# Antibody Fv design against a Lolium perenne pentatricopeptide repeat protein

The target is pentatricopeptide repeat-containing protein At5g10690-like isoform X2 from Lolium perenne, possibly a single domain of it.

Target sequence: MRRANALVAHFRQVLYEGQSVLLYNLLMKGYIKSNFPLGALTVKDEILRQGLKPDRLTYNTIIFACVKSEEIEKAFQFLKDMKEEAKRDGNPELLPDAVTYTTLLKLLKHVAGFRK

Starting Fv, numbered sequentially along each chain: VH: QVQLTESGPGLVAPSQSLSITCTVSGFSLTSDAVHWVRQPPGKGLEWLVVIFADGSALYNSALKSRLSISKDNSKSQVFLKMNSLQTDDTAMYYCARSEIMDYWGQGTTLTVSS VL: DIELTQSPATLSVTPGDSVSLSCRASQSVFIFLHWYQQKSHESPRLLIKYAMILESGIPSRFSGSGSGTDFTLSINSVETEDFGMYFCQQDGGLLDTFGGGTKLEIK

In silico complex, binder last:
């Protein structure tokens, strides 16, 4: 945990100076690799605060973090956001893709298997 | 409990304009999208338009030149307008909530006849 | 626009039969396909979302399967209340579309 926090702090300094969606996507992967996926969930707000636009990799990575954290409702919320943003912007490059689907399969098996 | 209720004129002459209202309760128009879908008698469903929480809209490409949608968030109302009505615009008109249309209104019938 | 083709157009069955309804998309919609039931003189009702997830309150005799372009709605042991129209709908592309519907009727 302490080593993971130091790595994340370093990436935050680089991101502050670089200010690109690519670098934020790397930060999210760093959170996940450090077994702290909940940290990745806040990155979309930071991307927006910096005046940047989330891309497909951003959404797929956030959804993966939610699945890994068993945050089922948040995963579907980000999926909803991804679809609506693509539609509002007329941007087919932001529509969910095969990576989105395979990420959600693990989640869908849990939800489809739920009993009353 | 989520409810949607459509209201409209019922009978309209050809070449006139349709104006119908969807009144919602149990959710906020600032949180969820609303769709309009129509169904001609004895036929299937046709998606018309969505208005998103932020007020932007996306229209059926074949009908885009005749449709407009707006909303009043404080009154919980969504407004659909369709111009240049023809007899084949006769249908039941529904509004539905959210990206996957999990709640539907009861529909309002529009008959276009001279 | 992504076209959805439902088959058969009409399916005549006796209560107790098990049936399958088909929906085929003109291009991949992955899992972004949803199923609706519409009984006579009623509004559509969401049955299944994301190809396979049963909506809350829907009887377990309904199930969905498929991904990509080929989807199936299954009803195990049809009940008299199940007769009506069934529609598929996709939201995997920029514009939403519905299939033409399948009428499930008593034989």
């Amino acid at each position: 945990m302490r080593r993971a926090n130091a790595l994340v702090a370093h990436f935050r300094q680089v991101l502050y100076e670089g200010q690109s969606v690519l670098l934020y996507n790397l930060l999210m992967k760093g959170y996940i690799k450090s077994n702290f996926p909940l940290g990745a969930l806040t990155v979309k707000d930071e991307i927006l605060r910096q005046g940047l636009k989330p891309d497909r990799l951003t959404y797929n990575t956030i959804i993966f973090a939610c699945v890994k954290s068993e945050e089922i409702e948040k995963a579907f919320q980000f999926l909803k956001d991804m679809k609506e943003e693509a539609k509002r912007d007329g941007n087919p490059e932001l529509l969910p893709d095969a990576v989105t689907y395979t990420t959600l399969l693990k989640l869908l098996k849990h939800v489809a298997g739920f009993r009353k | 409990q989520v409810q949607l209720t459509e209201s409209g004129p019922g009978l309209v002459a050809p070449s006139q304009s349709l104006s119908i209202t969807c009144t919602v309760s149990g959710f906020s128009l600032t949180s969820d999208a609303v769709h309009w879908v129509r169904q001609p008698p004895g036929k299937g469903l046709e998606w018309l338009v969505v208005i998103f929480a932020d007020g932007s809209a996306l229209y059926n490409s074949a009908l885009k030149s005749r449709l407009s949608i707006s909303k009043d968030n404080s009154k919980s109302q969504v407004f659909l307008k369709m111009n240049s009505l023809q007899t084949d615009d006769t249908a039941m008109y529904y509004c539905a909530r959210s990206e996957i249309m999990d709640y539907w209104g009861q529909g309002t019938t529009l008959t276009v006849s001279s | 626009d992504i076209e959805l083709t439902q088959s058969p157009a009409t399916l005549s069955v006796t209560p107790g039969d098990s049936v399958s309804l088909s929906c085929r998309a003109s291009q991949s919609v992955f899992i972004f396909l949803h199923w609706y039931q519409q009984k006579s003189h009623e509004s559509p009702r969401l049955l299944i979302k994301y190809a396979m997830i049963l909506e809350s309150g829907i009887p377990s005799r309904f199930s969905g399967s498929g991904s990509g372009t080929d989807f199936t709605l299954s009803i195990n042991s049809v009940e008299t209340e199940d007769f009506g129209m069934y529609f598929c709908q996709q939201d995997g592309g920029l514009l939403d579309t519905f299939g033409g519907g399948t009428k499930l009727e008593i034989k």

All structures and binding effects described here are computed predictions, and none has been measured.

## Step 1: Four light-chain positions

Light Phe30 to Leu, Phe32 to Leu, Tyr50 to Phe and Gly93 to Ile together score far below the starting design. The variant cannot be placed reliably on the target.

In the starting design, the CDR-L1 rings rest on the target, Phe30 against Asp97, Ala98 and Tyr101, and Phe32 against Leu79, Lys83 and Pro96. Tyr50 in CDR-L2 covers target Phe76 and Leu79, while Gly93 in CDR-L3 only grazes the surface. Lost aromatic packing could be responsible, but no mutation is isolated.

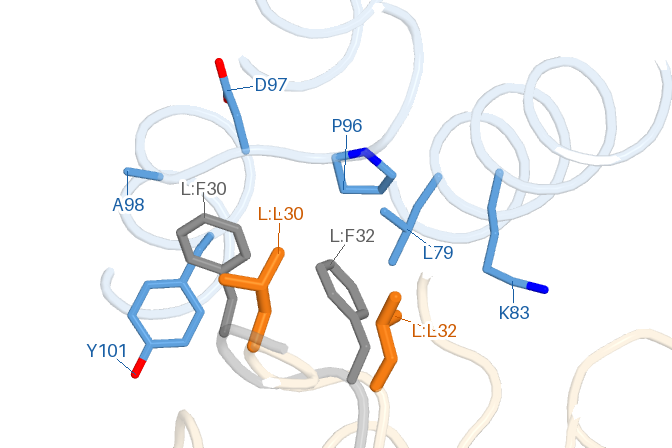
Light Phe30 to Leu and Phe32 to Leu near target Leu79, Lys83, Pro96 and Tyr101, with old side chains gray, new ones orange and target residues blue. Here and below, any dashes link polar atoms that lie close in one sampled model; the text goes by what most predictions agree on, which may be fewer bonds.

## Step 2: Heavy position 52

Heavy Phe52 to Val is computed to be strongly unfavorable. The CDR-H2 ring lies against target Glu84 and Arg88, and with valine no convincing complex emerges. A short, branched side chain probably cannot cover the carbon stretches of these charged residues.

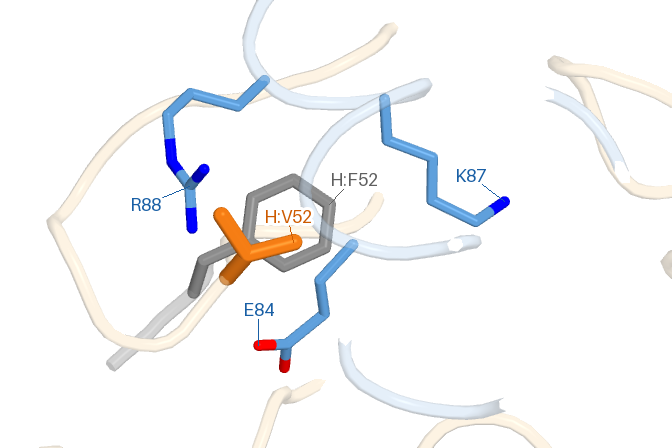
Heavy Phe52 to Val beside target Glu84, Lys87 and Arg88.

## Step 3: Light position 91

With light Asp91 to Asn, the design scores far below the current lead, still the starting sequence. Asp91 in CDR-L3 forms a salt bridge with target Lys83, and the variant's binding mode is uncertain. Asparagine is almost the same size, which points to the negative charge as the important feature.

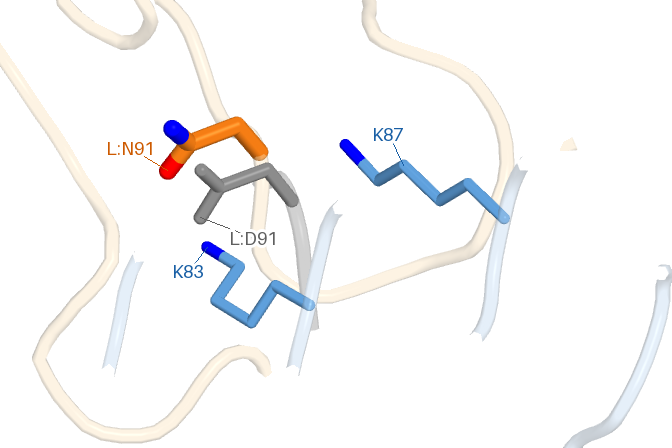
Light Asp91 to Asn near target Lys83 and Lys87.

## Step 4: Light position 31

Light Ile31 to Leu scores about level with the current lead and is not kept. This CDR-L1 residue touches target Tyr101, and leucine also reaches Leu104 and Leu105. Both side chains suit the hydrophobic patch, and the wider contact brings no predicted gain.

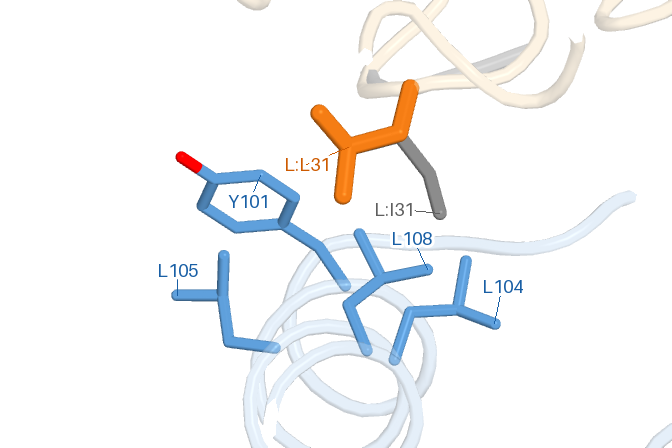
Light Ile31 to Leu facing target Tyr101, Leu104, Leu105 and Leu108.

## Step 5: Heavy position 52

Heavy Phe52 to Trp is computed to be neutral, so phenylalanine stays. Tryptophan retains the packing on target Glu84 and Arg88 and adds Lys87. Taken with valine, this suggests that a broad aromatic face matters and that phenylalanine is large enough.

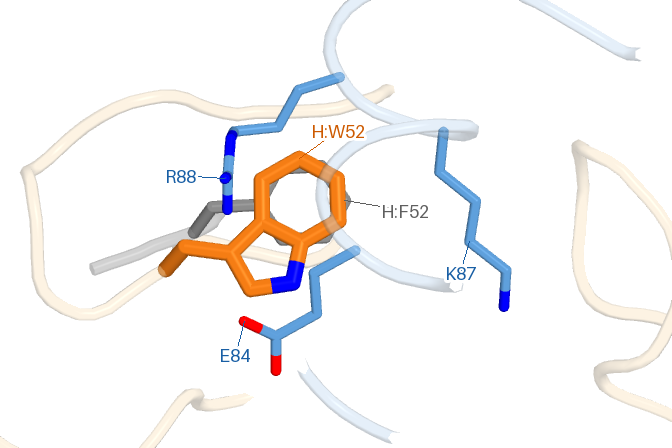
Heavy Phe52 to Trp beside target Glu84, Lys87 and Arg88.

## Step 6: Light positions 31 and 94

Pairing light Ile31 to Val with Leu94 to Val is computed to be very unfavorable, and leaves no dependable pose. In the current lead, Ile31 meets target Tyr101, while Leu94 in CDR-L3 nestles against target Lys87, Gly90, Pro92 and Leu95. Each valine removes a carbon and may loosen packing, but this step cannot separate the two.

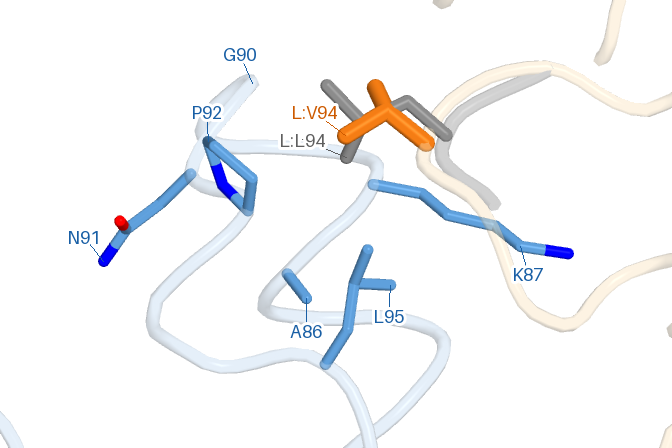
Light Leu94 to Val near target Lys87, Gly90, Pro92 and Leu95.

## Step 7: Light position 95

Light Leu95 to Arg scores above the current lead and replaces it. Neither side chain at this CDR-L3 position makes lasting contact with the target, so the contacts do not explain the gain.

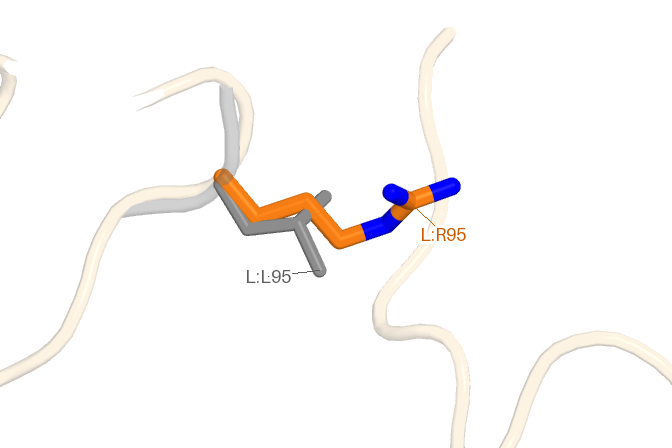
Light Leu95 to Arg, with no target residue close enough to draw.

## Step 8: Four light-chain positions

Light Phe32 to Trp, Tyr50 to Leu, Asp91 to Glu and Leu94 to Pro, made together, score far below the current lead. No reliable complex is predicted.

The set enlarges one ring at target Leu79, removes another there, lengthens the acid that pairs with Lys83 and puts proline into CDR-L3. Any of these could spoil the fit.

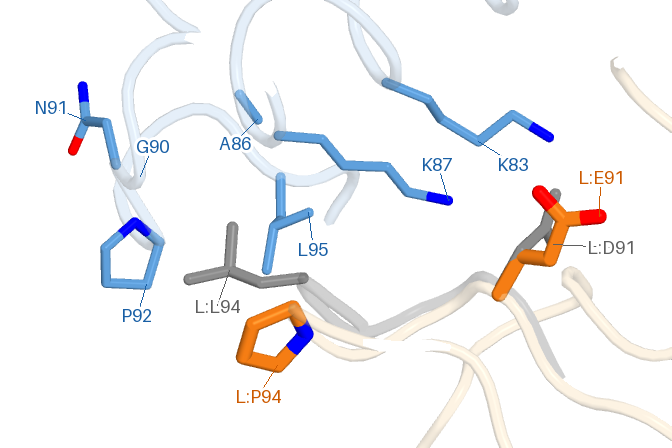
Light Leu94 to Pro and Asp91 to Glu, laid onto the earlier design's pose, near target Lys83, Lys87, Pro92 and Leu95.

## Step 9: Light position 91

Light Asp91 to Asn, now alongside light Arg95, is computed to be strongly unfavorable. As in step 3, replacing the salt-bridge partner of target Lys83 leaves the pose unresolved. The repeat strengthens the case for a charge here.

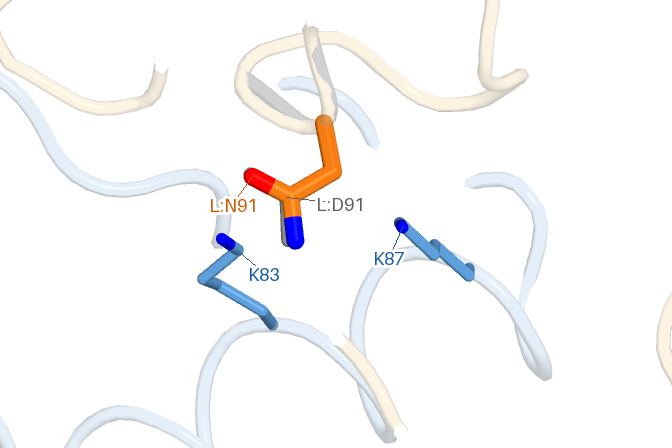
Light Asp91 to Asn near target Lys83 and Lys87.

## Step 10: Heavy position 99 and light position 92

Heavy Glu99 to Asp with light Gly92 to Leu is computed to be favorable, and both pass into the current lead.

The shorter CDR-H3 acid keeps its packing on target Lys80 and Lys83 and its salt bridge to Lys83. In CDR-L3, glycine only brushed target Leu95, whereas leucine sits against Pro96. Light Tyr50 gains a hydrogen bond to Lys83, and light Leu94 loses contact with Pro92. The added nonpolar packing may help, though either mutation could account for the gain.

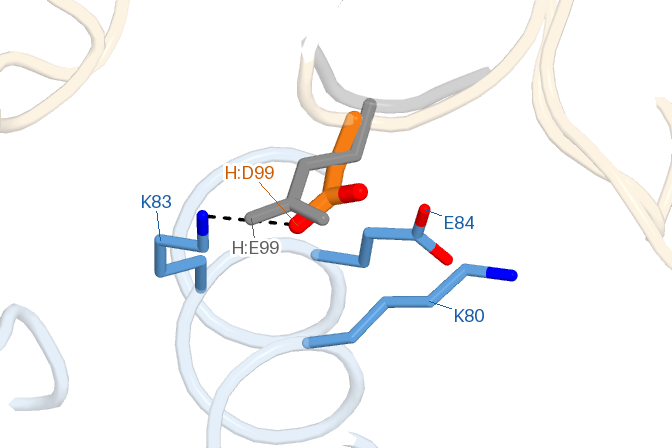
Heavy Glu99 to Asp near target Lys80, Lys83 and Glu84.

## Step 11: Light position 53

Light Ile53 to Gln scores roughly even with the current lead and is set aside. Isoleucine in CDR-L2 touches target Phe76, Leu108 and Val111, and glutamine keeps only Leu108.

Light Tyr50 picks up Leu104 and Leu108 but loses its hydrogen bond to Lys83. The hydrogen bond from light framework Ser67 to Tyr101 also goes, as does heavy Asp99's packing on Lys83. The new Tyr50 contacts may offset these losses.

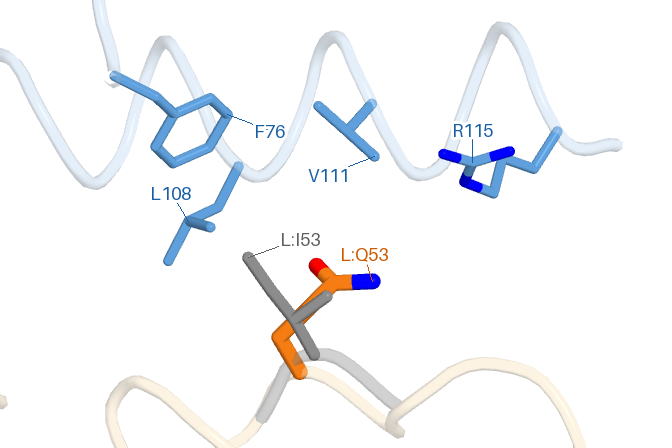
Light Ile53 to Gln near target Phe76, Leu108, Val111 and Arg115.

## Step 12: Heavy position 57 and light position 53

Heavy Ala57 to Thr plus light Ile53 to Met is computed to make little difference, and the current lead stands. Heavy position 57 in CDR-H2 has no persistent target contact with either residue. Methionine preserves the hydrophobic contacts with Phe76, Leu108 and Val111, and light Tyr50 again reaches Leu104 and Leu108. Position 53 appears permissive.

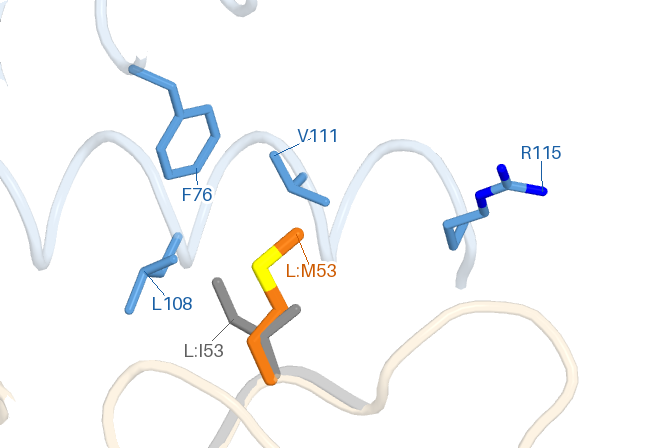
Light Ile53 to Met near target Phe76, Leu108, Val111 and Arg115.

## Step 13: Light position 96

Light Asp96 to Thr scores far below the current lead. The CDR-L3 aspartate pairs with target Lys87, while threonine makes no sustained contact.

Heavy Asp99 also stops packing against Lys80 and Lys83, and light Tyr50 loses its hydrogen bond to Lys83, although light Leu94 gains Ala86. The salt bridge may help seat the surrounding loops.

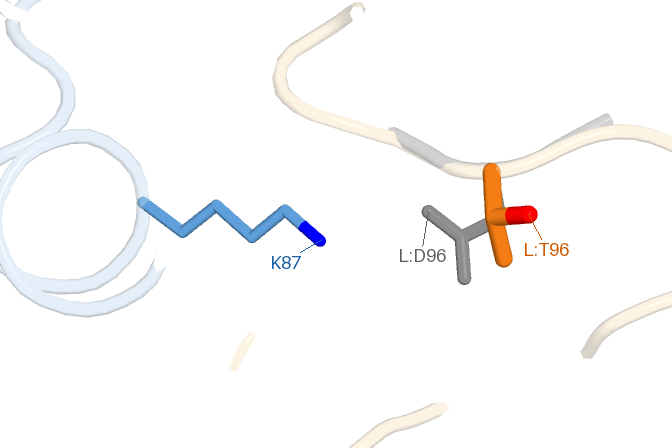
Light Asp96 to Thr beside target Lys87.

## Step 14: Three heavy-chain positions and light position 53

Heavy Ser56 to Gly, Leu58 to Asn and Ser98 to Asp, with light Ile53 to Met, score above the current lead. All four are carried forward.

In CDR-H2, position 56 only skims target Arg88 before and after. Asn58 keeps leucine's contact with Lys87 and adds a hydrogen bond to its backbone. In CDR-H3, Asp98 turns a glancing contact with Lys80 into a salt bridge, despite lying near the like-charged Glu84. Light Met53 retains only Val111.

Heavy Asp54 now packs against Arg88, and light Tyr50 against Leu104 and Leu108. Light Ser67 loses its hydrogen bond to Tyr101, and light Leu94 its contact with Lys87. The new polar interactions plausibly explain the gain, but no mutation is isolated.

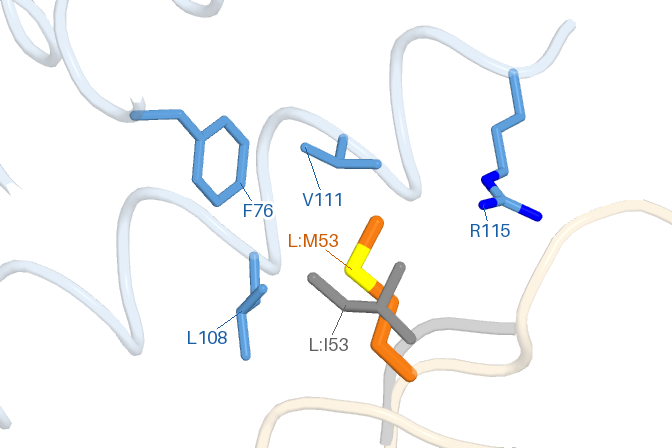
Light Ile53 to Met near target Phe76, Leu108, Val111 and Arg115.

## Step 15: Light position 31

Light Ile31 to Val is computed to be neutral and is not adopted. Valine maintains the contacts with target Tyr101 and Leu104. This makes light Leu94 to Val the likelier cause of the drop in step 6, although the background has since changed.

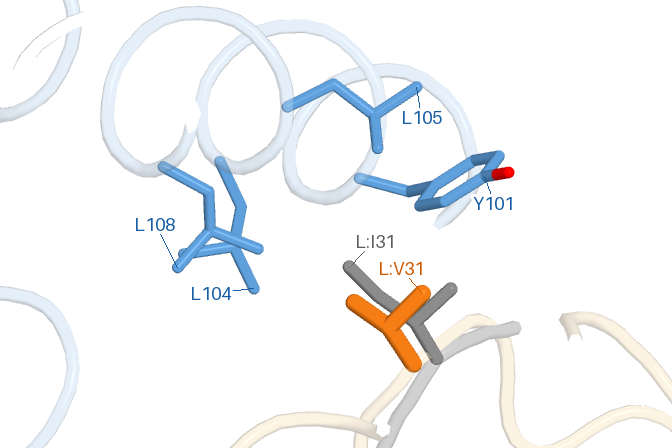
Light Ile31 to Val facing target Tyr101, Leu104, Leu105 and Leu108.

## Step 16: Heavy position 32 and three light-chain positions

Heavy Asp32 to Thr with light Phe30 to Tyr, Leu92 to His and Asp96 to Ser is computed to be strongly unfavorable.

The salt bridges from heavy Asp32 in CDR-H1 to target Lys80 and from light Asp96 to Lys87 disappear, as does the one from heavy Asp99 to Lys83. Tyr30 keeps the contacts of phenylalanine, but His92 only grazes Pro96. New hydrogen bonds from light Ser67 and Asp91 do not compensate. Lost charge pairing is the probable cause, in line with step 13.

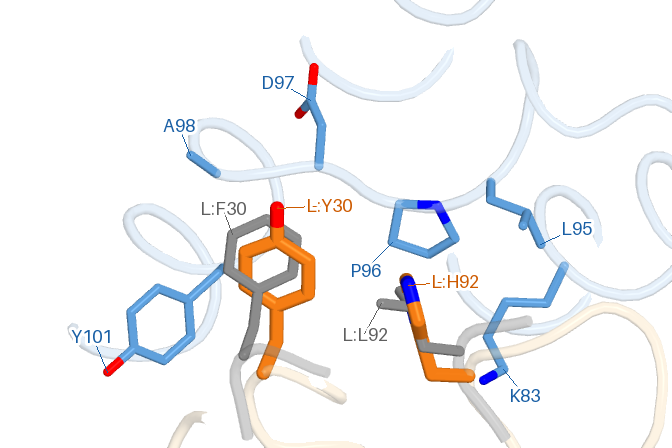
Light Phe30 to Tyr and Leu92 to His near target Lys83, Leu95, Pro96, Ala98 and Tyr101.

## Final design and what the target favors

The best design comes from step 14 and scores far above the start, with a confidently predicted interface. It carries heavy Gly56, Asn58, Asp98 and Asp99, and light Met53, Leu92 and Arg95.

Final sequence: VH: QVQLTESGPGLVAPSQSLSITCTVSGFSLTSDAVHWVRQPPGKGLEWLVVIFADGGANYNSALKSRLSISKDNSKSQVFLKMNSLQTDDTAMYYCARDDIMDYWGQGTTLTVSS VL: DIELTQSPATLSVTPGDSVSLSCRASQSVFIFLHWYQQKSHESPRLLIKYAMMLESGIPSRFSGSGSGTDFTLSINSVETEDFGMYFCQQDLGLRDTFGGGTKLEIK

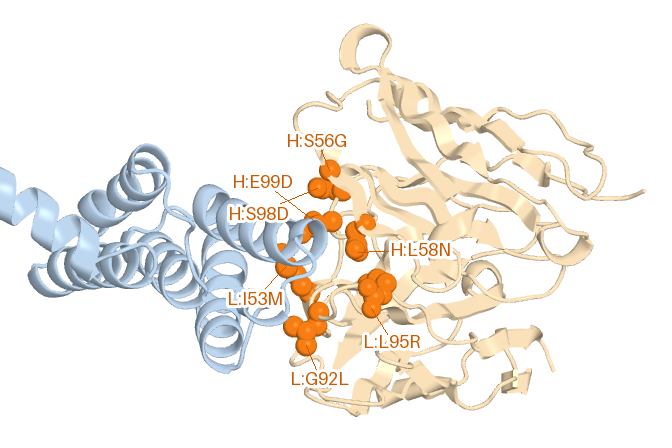
The final complex, with the target pale blue, the binder pale orange and side chains that differ from the start as orange spheres.

The predictions favor acids facing the target's basic helix. Heavy Asp32 and Asp98 pair with Lys80, heavy Asp99 and light Asp91 with Lys83, light Asp96 with Lys87, and heavy Asp54 with Arg88. The evidence is clearest at light 91 and 96, where single neutral replacements carry large predicted penalties.

They also favor an aromatic ring at heavy 52, over Glu84 and Arg88. Light Phe30, Phe32 and Tyr50 cover the largely hydrophobic surface around Phe76, Leu79, Tyr101 and Leu104, and light Leu92 and Leu94 meet the loop from Gly90 to Pro96, though these five were only changed in combinations. Light 31 accepts isoleucine, leucine or valine, and light 53 tolerates even glutamine.

On these predictions, avoid neutralizing the lysine-facing acids or shrinking heavy 52 to valine, and be wary of shortening light Leu94 or replacing several aromatic residues at once.